The starting design was a nanobody (VHH) modelled against a GFA family protein from Alphaproteobacteria, which it engaged through all three CDRs and part of its framework. Structures and effects on binding described here were all predicted by computation, not measured. Residues are numbered sequentially along each chain, without an antibody numbering scheme.

Target sequence: MRTGRCLCGSVRFAAEPRKPHIAACHCGMCRRWASGPFMAVHCRNVRFESDRHVRRFRSSDWAERGFCDRCGSTLFYHMLGSDEYGMAAGLFDDLKGLQFALQLYIDHKPDFYAFAQQTRTLTEADIVARNPGSK

Starting nanobody: QVQLVESGGGLVQAGGSLRLSCAASRSIFRADLMGWYRQAPGKQRELVADISDNGITYYADSVKGRFTIARDNAKNTAYLQMNSLKPEDTAVYYCNADLYNMFMPDLWGQGTQVTVSS

Predicted starting complex, target first:
Amino acid sequence: MRTGRCLCGSVRFAAEPRKPHIAACHCGMCRRWASGPFMAVHCRNVRFESDRHVRRFRSSDWAERGFCDRCGSTLFYHMLGSDEYGMAAGLFDDLKGLQFALQLYIDHKPDFYAFAQQTRTLTEADIVARNPGSK
Amino acid sequence: QVQLVESGGGLVQAGGSLRLSCAASRSIFRADLMGWYRQAPGKQRELVADISDNGITYYADSVKGRFTIARDNAKNTAYLQMNSLKPEDTAVYYCNADLYNMFMPDLWGQGTQVTVSS
Repeated sequence: MRTGRCLCGSVRFAAEPRKPHIAACHCGMCRRWASGPFMAVHCRNVRFESDRHVRRFRSSDWAERGFCDRCGSTLFYHMLGSDEYGMAAGLFDDLKGLQFALQLYIDHKPDFYAFAQQTRTLTEADIVARNPGSK
Repeated sequence: QVQLVESGGGLVQAGGSLRLSCAASRSIFRADLMGWYRQAPGKQRELVADISDNGITYYADSVKGRFTIARDNAKNTAYLQMNSLKPEDTAVYYCNADLYNMFMPDLWGQGTQVTVSS
């Protein structure tokens, strides 16, 4: 279990990473939402101390995005009906042992930035093939 | 149904070597990520090493320079070469495979015991 909080501290959580790996998502929704790639840790067993200030926005038919309604911090991407979350990597209290290992929607990444690390990359087509029944 | 089968564990003297293998049971299965975790009695399971299908590796600090992970994508098999073994490496070693599918859990082997005597 790893702990974290939003910028103002009104949202505090504990979450269990599936892998100690950080993924960056370059899709258009993530870039509009996070003002850059959304860098997240795929987690399960996400528990908030209080959800009073957790605001949820249904961003697609199968997912919602969370943010703090006090400070605006990007919190998570959540697969509806599941215990699968992408928790924003910057929220964790301790980042030791996490490795940037994966980039999603690499074919949607704008040209003005790139990460120096060599990672695994997936295109939109790669992601759709792995998740049958998604658009 | 895909199963992961570990082999190559056993008893070895400190300073010795072992090579673990993990094979997927179905030939059409290709994991995006294969790796090894270990769990000693009374401790939490920890990632030892993993490798992506395009060859990018990760090693825990405790094993860097001593362990080497490799994979053969054609055989759906991962290998962990463990050199300069220490008593602290004693654990059950579990193979793990991930398909980067948001709705499916990763796959785990049953584990193989590695015991390093002083």

Acidic binder residues faced a basic surface: Asp32 (CDR1) paired with target Arg120 and Arg130, Asp53 (CDR2) with Arg120, Asp98 (CDR3) with Arg18 and Lys19, and Asp106 (CDR3) with Lys19. CDR2 also lay against target Gln99, Gln118 and Thr119. Each step introduced substitutions into the template, the best nanobody up to that point.

The first step changed Met102 to Thr in CDR3. The methionine had rested against target Met79, with a backbone hydrogen bond to Asn131. The substitution was expected to enhance affinity and entered the template. Thr102 hydrogen-bonded to target Asn131 and the Arg130 backbone, and through its own backbone to Arg18, suggesting that a short polar side chain suited these polar neighbours.

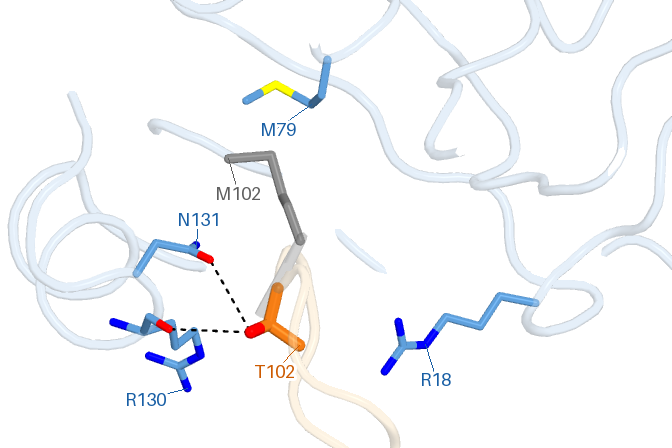
Met102 to Thr near target Arg18, Met79, Arg130 and Asn131, with the old side chain gray, the new one orange and target residues blue. In every panel, a dashed line is a polar contact in that particular model; the text goes by what most predictions agree on, which may be fewer bonds.

Step 2 combined Ser52 to Phe and Tyr58 to Phe in CDR2 with Phe103 to Lys in CDR3. Ser52 had no persistent contact in this template; Tyr58 touched target Pro20, His21 and Gln99, and Phe103 touched Met79, Glu84 and Asn131. The variant outperformed the template in silico and replaced it. Phe52 lay against target Ala101 and Arg120, and Phe58 against Gln99, Phe100 and Ala101, while Lys103 only grazed Gly133. Added nonpolar contact from the rings was a plausible cause, although no substitution was isolated.

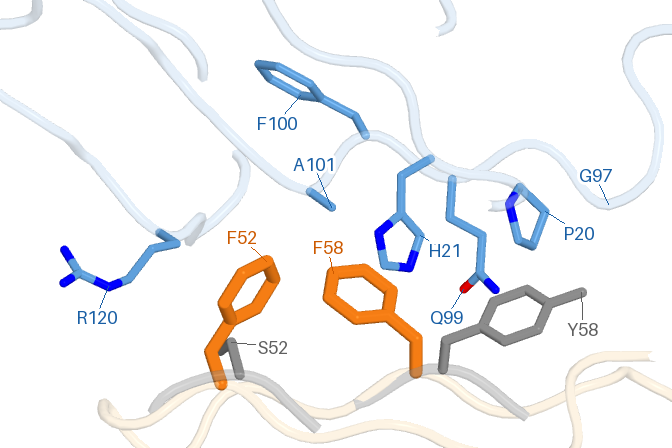
Ser52 to Phe and Tyr58 to Phe, with target His21, Gln99, Phe100, Ala101 and Arg120.

Next came Asp32 to Lys, Ile56 to Phe (CDR2) and Asp106 to Tyr. Asp32 had paired with target Arg130, Ile56 had contacted Gln118 and Thr119, and Asp106 had paired with Arg18 and Lys19. Together they were expected to reduce affinity sharply. No reliable binding geometry emerged, perhaps because acidic partners were removed and a positive charge was placed near arginine.

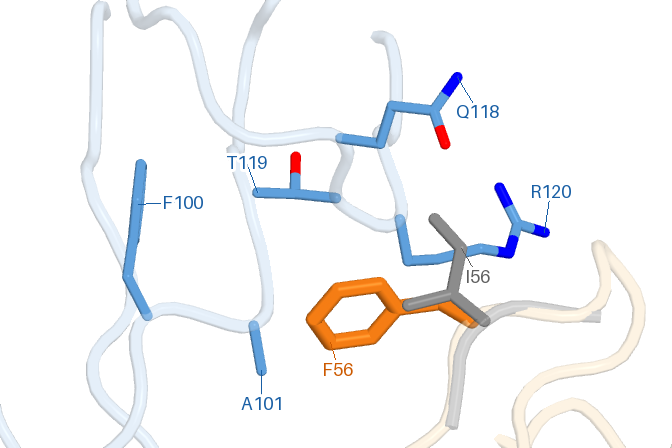
Ile56 to Phe beside target Gln118, Thr119 and Arg120, with the variant superposed on the earlier pose.

Step 4 changed Asp53 to Asn, Asp98 to Asn and Thr102 to Phe. The aspartates had formed salt bridges with target Arg120 and Lys19, respectively, and the threonine had hydrogen-bonded to Asn131. This variant underperformed badly in silico. The asparagines kept those partners without charge pairing, and Phe102 met target Met79 and Asn131 but lacked the side-chain hydrogen bond. These polar losses may have added up.

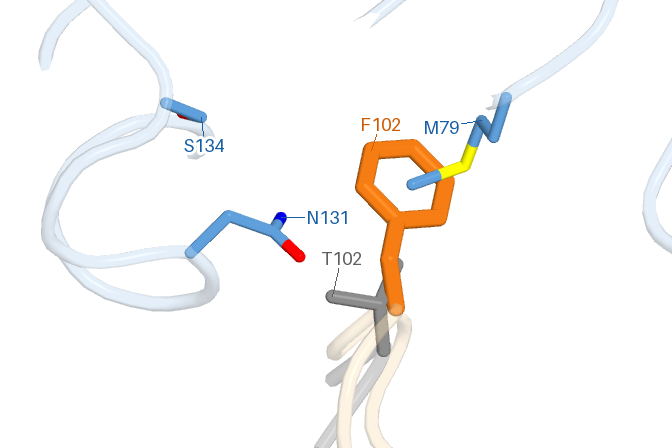
Thr102 to Phe, with target Met79, Asn131 and Ser134.

Step 5 introduced Asp50 to Glu (CDR2), Phe58 to Val and Tyr100 to Arg (CDR3). The original residues had, in order, hydrogen-bonded to target His21, covered Gln99 through Ala101, and touched Leu102. A large reduction in affinity was expected. The complex could not be modelled with confidence; losing the ring at 58 and placing a charge beside a target leucine were possible causes.

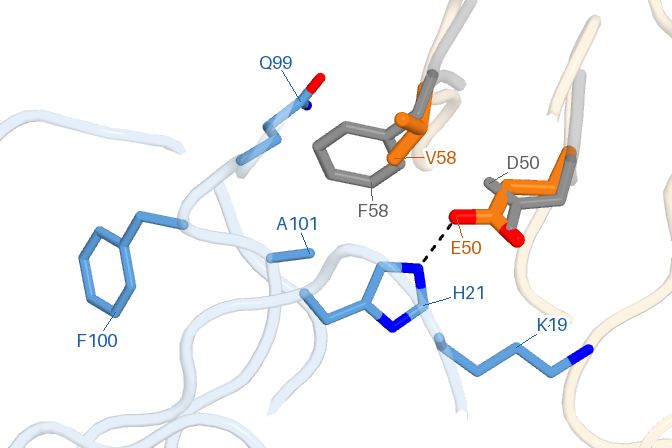
Phe58 to Val and Asp50 to Glu, near target His21, Gln99, Phe100 and Ala101.

In step 6, Asp32 to Glu, Phe58 to Gly and Tyr100 to Trp altered residues that had engaged target Arg130, Gln99 through Ala101, and Leu102, respectively. The variant heavily underperformed the template in silico. Glu32 kept the salt bridge, but Gly58 hardly reached target Gln99, and Trp100 lay against Arg130 instead of Leu102. Binder Asp98, Asn101 and Thr102 also lost polar contacts, so the cost was probably shared.

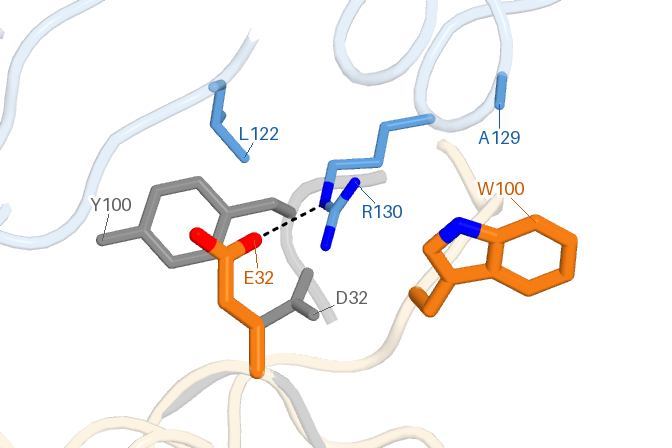
Tyr100 to Trp and Asp32 to Glu near target Leu122 and Arg130, with the old binder superposed on the new pose.

Step 7 changed only Ile56, which touched target Gln118 and Thr119, to Tyr. This was expected to reduce affinity. Tyr56 kept both partners, but binder Phe58 lost contact with target Phe100, and binder Thr102 no longer nestled against Asn131. The bulkier side chain may have shifted the fit.

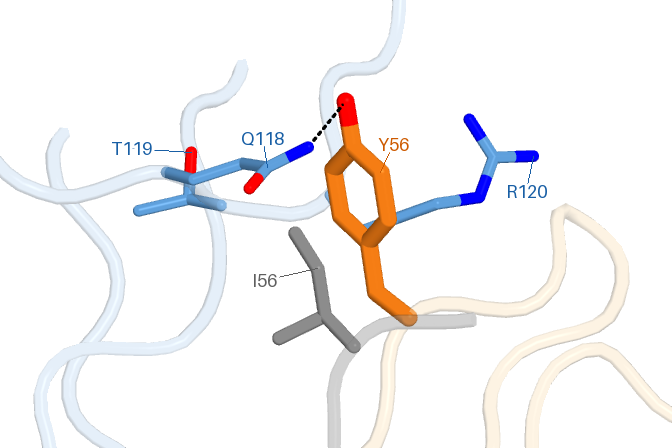
Ile56 to Tyr, with target Gln118, Thr119 and Arg120.

Step 8 paired Phe52 to Asn with Phe58 to Leu, replacing the rings that contacted target Arg120 and Gln99 through Ala101. In silico, the pair underperformed by a wide margin. Asn52 merely brushed target Arg120 and Leu58 retained only Gln99, suggesting that the smaller side chains could not cover this surface.

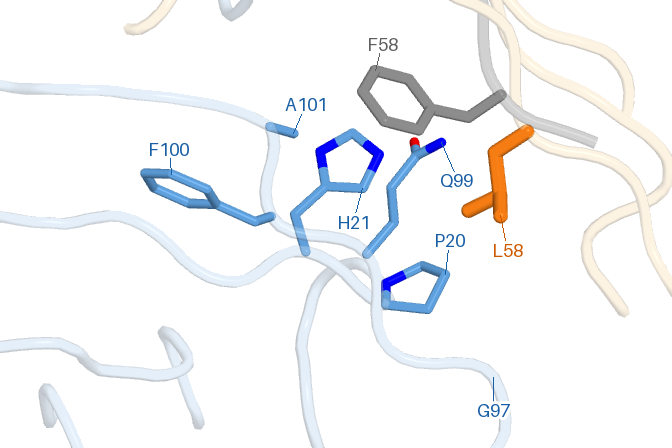
Phe58 to Leu, with target Pro20, His21, Gln99, Phe100 and Ala101.

Step 9 changed Phe52, which lay against target Ala101 and Arg120, to Tyr. Affinity was expected to stay about the same, and the template was retained. Tyr52 kept both contacts and hydrogen-bonded to target His21. Either ring apparently fitted, with the hydroxyl bringing no net benefit.

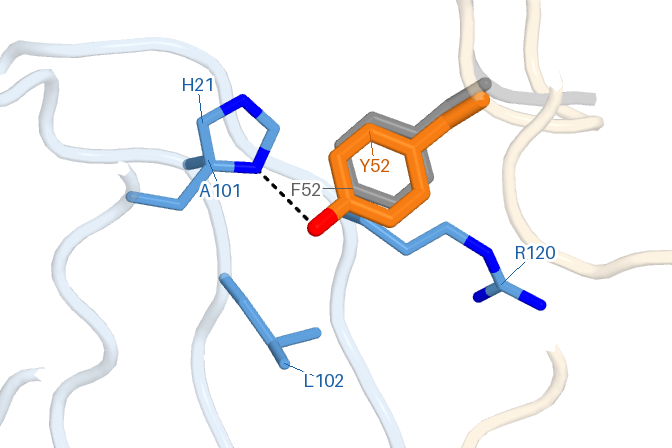
Phe52 to Tyr, with target His21, Ala101, Leu102 and Arg120.

Step 10 combined Asp53 to Ile, Asn54 to Gly and Tyr100 to Phe. The two CDR2 residues had engaged target Arg120, and Tyr100 had touched Leu102. The variant roughly matched the template in silico and was not adopted. Ile53 only skimmed target Arg120, Gly54 had no lasting contact, and binder Asp98 lost its salt bridge to Lys19, while Phe100 reached target Leu102 and Leu122. That added contact may have offset the losses; the Asp53 salt bridge appeared dispensable here.

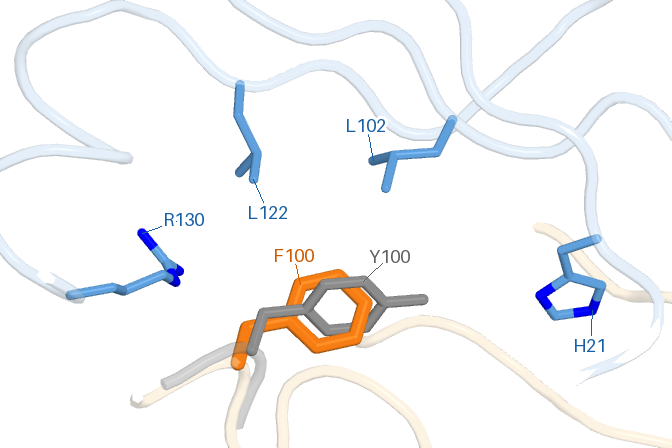
Tyr100 to Phe, with target His21, Leu102, Leu122 and Arg130.

Step 11 made two CDR3 substitutions, Tyr100 to Leu and Met104 to Ile. The tyrosine had contacted target Leu102, and the methionine had no stable partner. The pair was expected to enhance affinity and was carried forward. Leu100 only lightly touched target Leu102, Leu122, Arg130 and Asn131, and Ile104 likewise lacked a partner, so the contacts did not explain the gain.

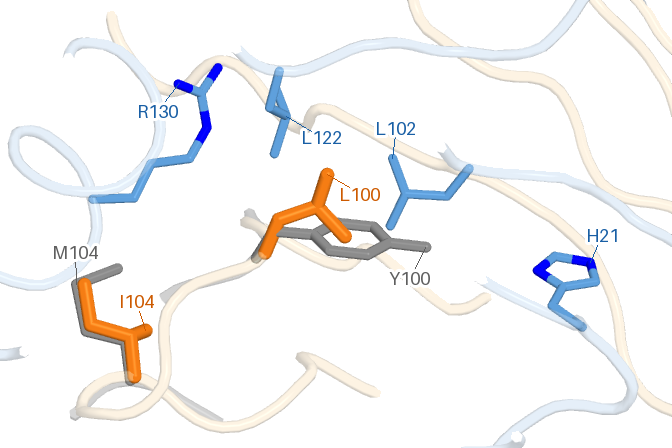
Tyr100 to Leu and Met104 to Ile, with target Leu102, Leu122 and Arg130.

Step 12 introduced Phe52 to Val and Lys103 to Phe. Phe52 had covered target Ala101 and Arg120, whereas Lys103 had only grazed Asn131 and Pro132. The variant underperformed in silico. Phe103 regained target Met79 and Glu84, but Val52 lost Ala101, and binder Tyr37, Asn101 and Thr102 lost hydrogen bonds. Those losses probably outweighed the restored contact.

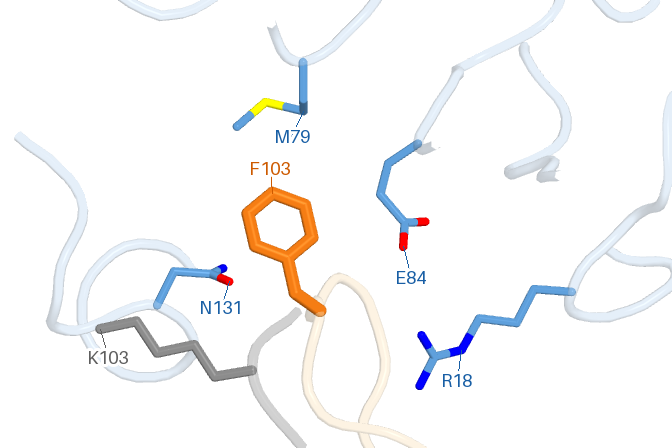
Lys103 to Phe near target Met79, Glu84 and Asn131, with the old binder superposed on the new pose.

Step 13 comprised Asp32 to Thr, Phe52 to Leu and Leu100 to Trp. Asp32 had bridged target Arg120 and Arg130, Phe52 had met Ala101 and Arg120, and Leu100 had sat loosely near Leu102 and Leu122. Affinity was expected to fall steeply, and no dependable pose was obtained. Loss of the acid, loss of the ring or crowding at 100 could each have contributed.

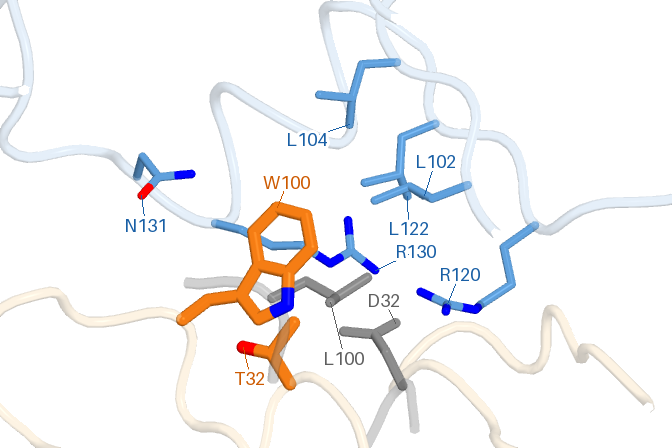
Leu100 to Trp and Asp32 to Thr, with target Leu102, Arg120, Leu122 and Arg130.

Step 14 changed Asn54 to Ile, Ile56 to Asp and Thr102 to Met. Asn54 had touched target Arg120, Ile56 had contacted Gln118 and Thr119, and Thr102 had met Met79 and hydrogen-bonded to Asn131. The result markedly underperformed in silico. Ile54 kept its partner, but Asp56 made only faint contact, and Met102 lay against target His42, Met79 and Glu84 without the Asn131 bonds. A cost at 102 would agree with the first step, though 56 may also have mattered.

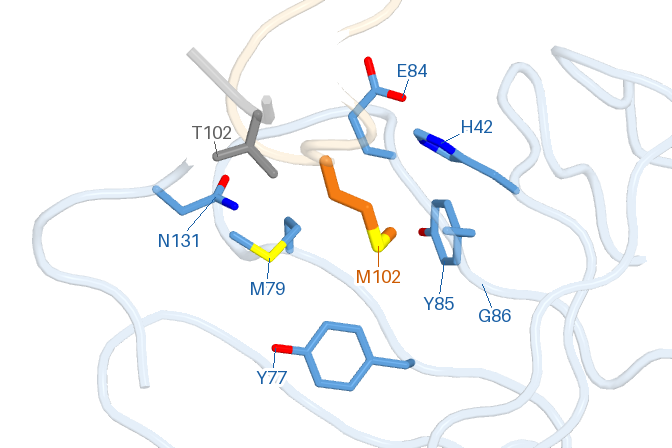
Thr102 to Met, with target His42, Met79, Glu84 and Asn131.

In step 15, Asp53 to Tyr and Leu100 to Met replaced a salt-bridge partner of target Arg120 and a loose neighbour of Leu102 and Leu122. The pair was expected to reduce affinity greatly. The binder could not be placed reliably, leaving the cause unclear; since step 10 had tolerated losing Asp53, tyrosine's bulk was one possibility.

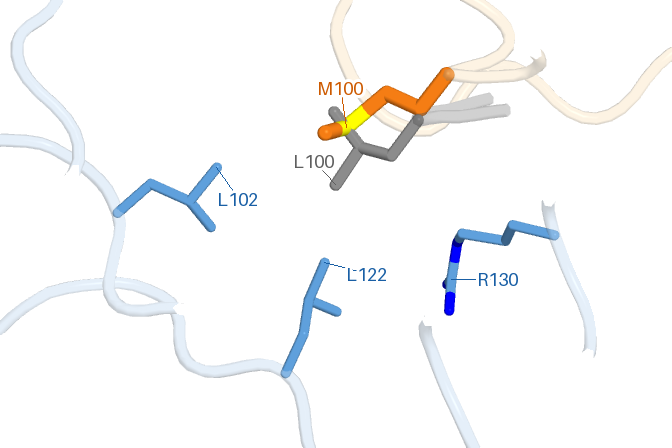
Leu100 to Met, with target Leu102, Leu122 and Arg130.

Step 16 combined Thr57 to Ala in CDR2 with Leu99 to Trp and Asn101 to Thr in CDR3. Thr57 had no persistent contact, Leu99 brushed target Arg130, and Asn101 hydrogen-bonded to that residue's backbone. This variant outperformed the template in silico and succeeded it. Thr101 kept the backbone bond, rested against target Arg130 and hydrogen-bonded to Asn131, while Thr102 gave up its Asn131 bonds and contacted Glu84. Ala57 and Trp99 added little contact, making Thr101 a plausible but unisolated contributor.

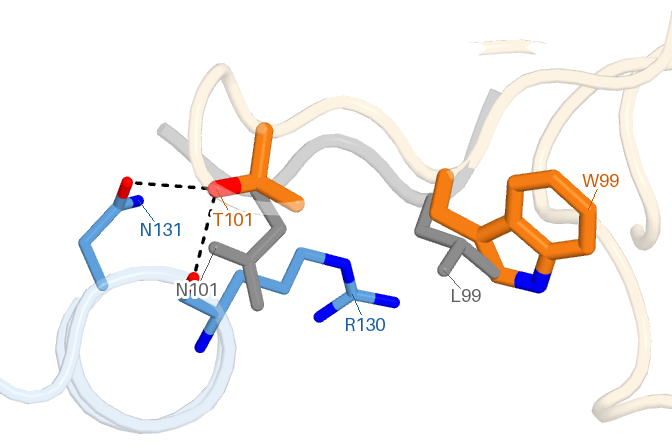
Asn101 to Thr and Leu99 to Trp, with target Arg130 and Asn131.

That variant was the best overall, carrying Phe52, Ala57, Phe58, Trp99, Leu100, Thr101, Thr102, Lys103 and Ile104. It far outperformed the starting design in silico, and its interface was predicted with confidence.

Final nanobody: QVQLVESGGGLVQAGGSLRLSCAASRSIFRADLMGWYRQAPGKQRELVADIFDNGIAFYADSVKGRFTIARDNAKNTAYLQMNSLKPEDTAVYYCNADWLTTKIPDLWGQGTQVTVSS

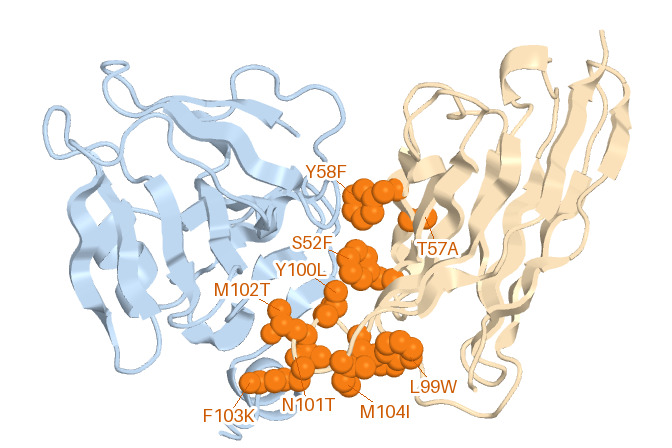
The final complex, with the target pale blue, the binder pale orange and side chains that differ from the start as orange spheres.

Overall, the predictions favored acidic binder residues facing the target's basic ones, notably Asp32 at Arg120 and Arg130, and Asp98 at Arg18 and Lys19. Binder Asp50 hydrogen-bonded to target His21, and Tyr37 and Asn96 to Lys19. In CDR2, the predictions favored Phe or Tyr at 52 against target Ala101 and Arg120, Phe at 58 over Gln99 through Ala101, and Ile at 56 beside Gln118 and Thr119. In CDR3, they favored Leu at 100 and short polar threonines at 101 and 102, near target Arg130, Asn131 and Glu84. They disfavored Tyr at 56 and large hydrophobic residues at 102. Replacing Asp32, or exchanging the rings at 52 and 58 for smaller side chains, also appeared best avoided, although those substitutions were tested only in combinations.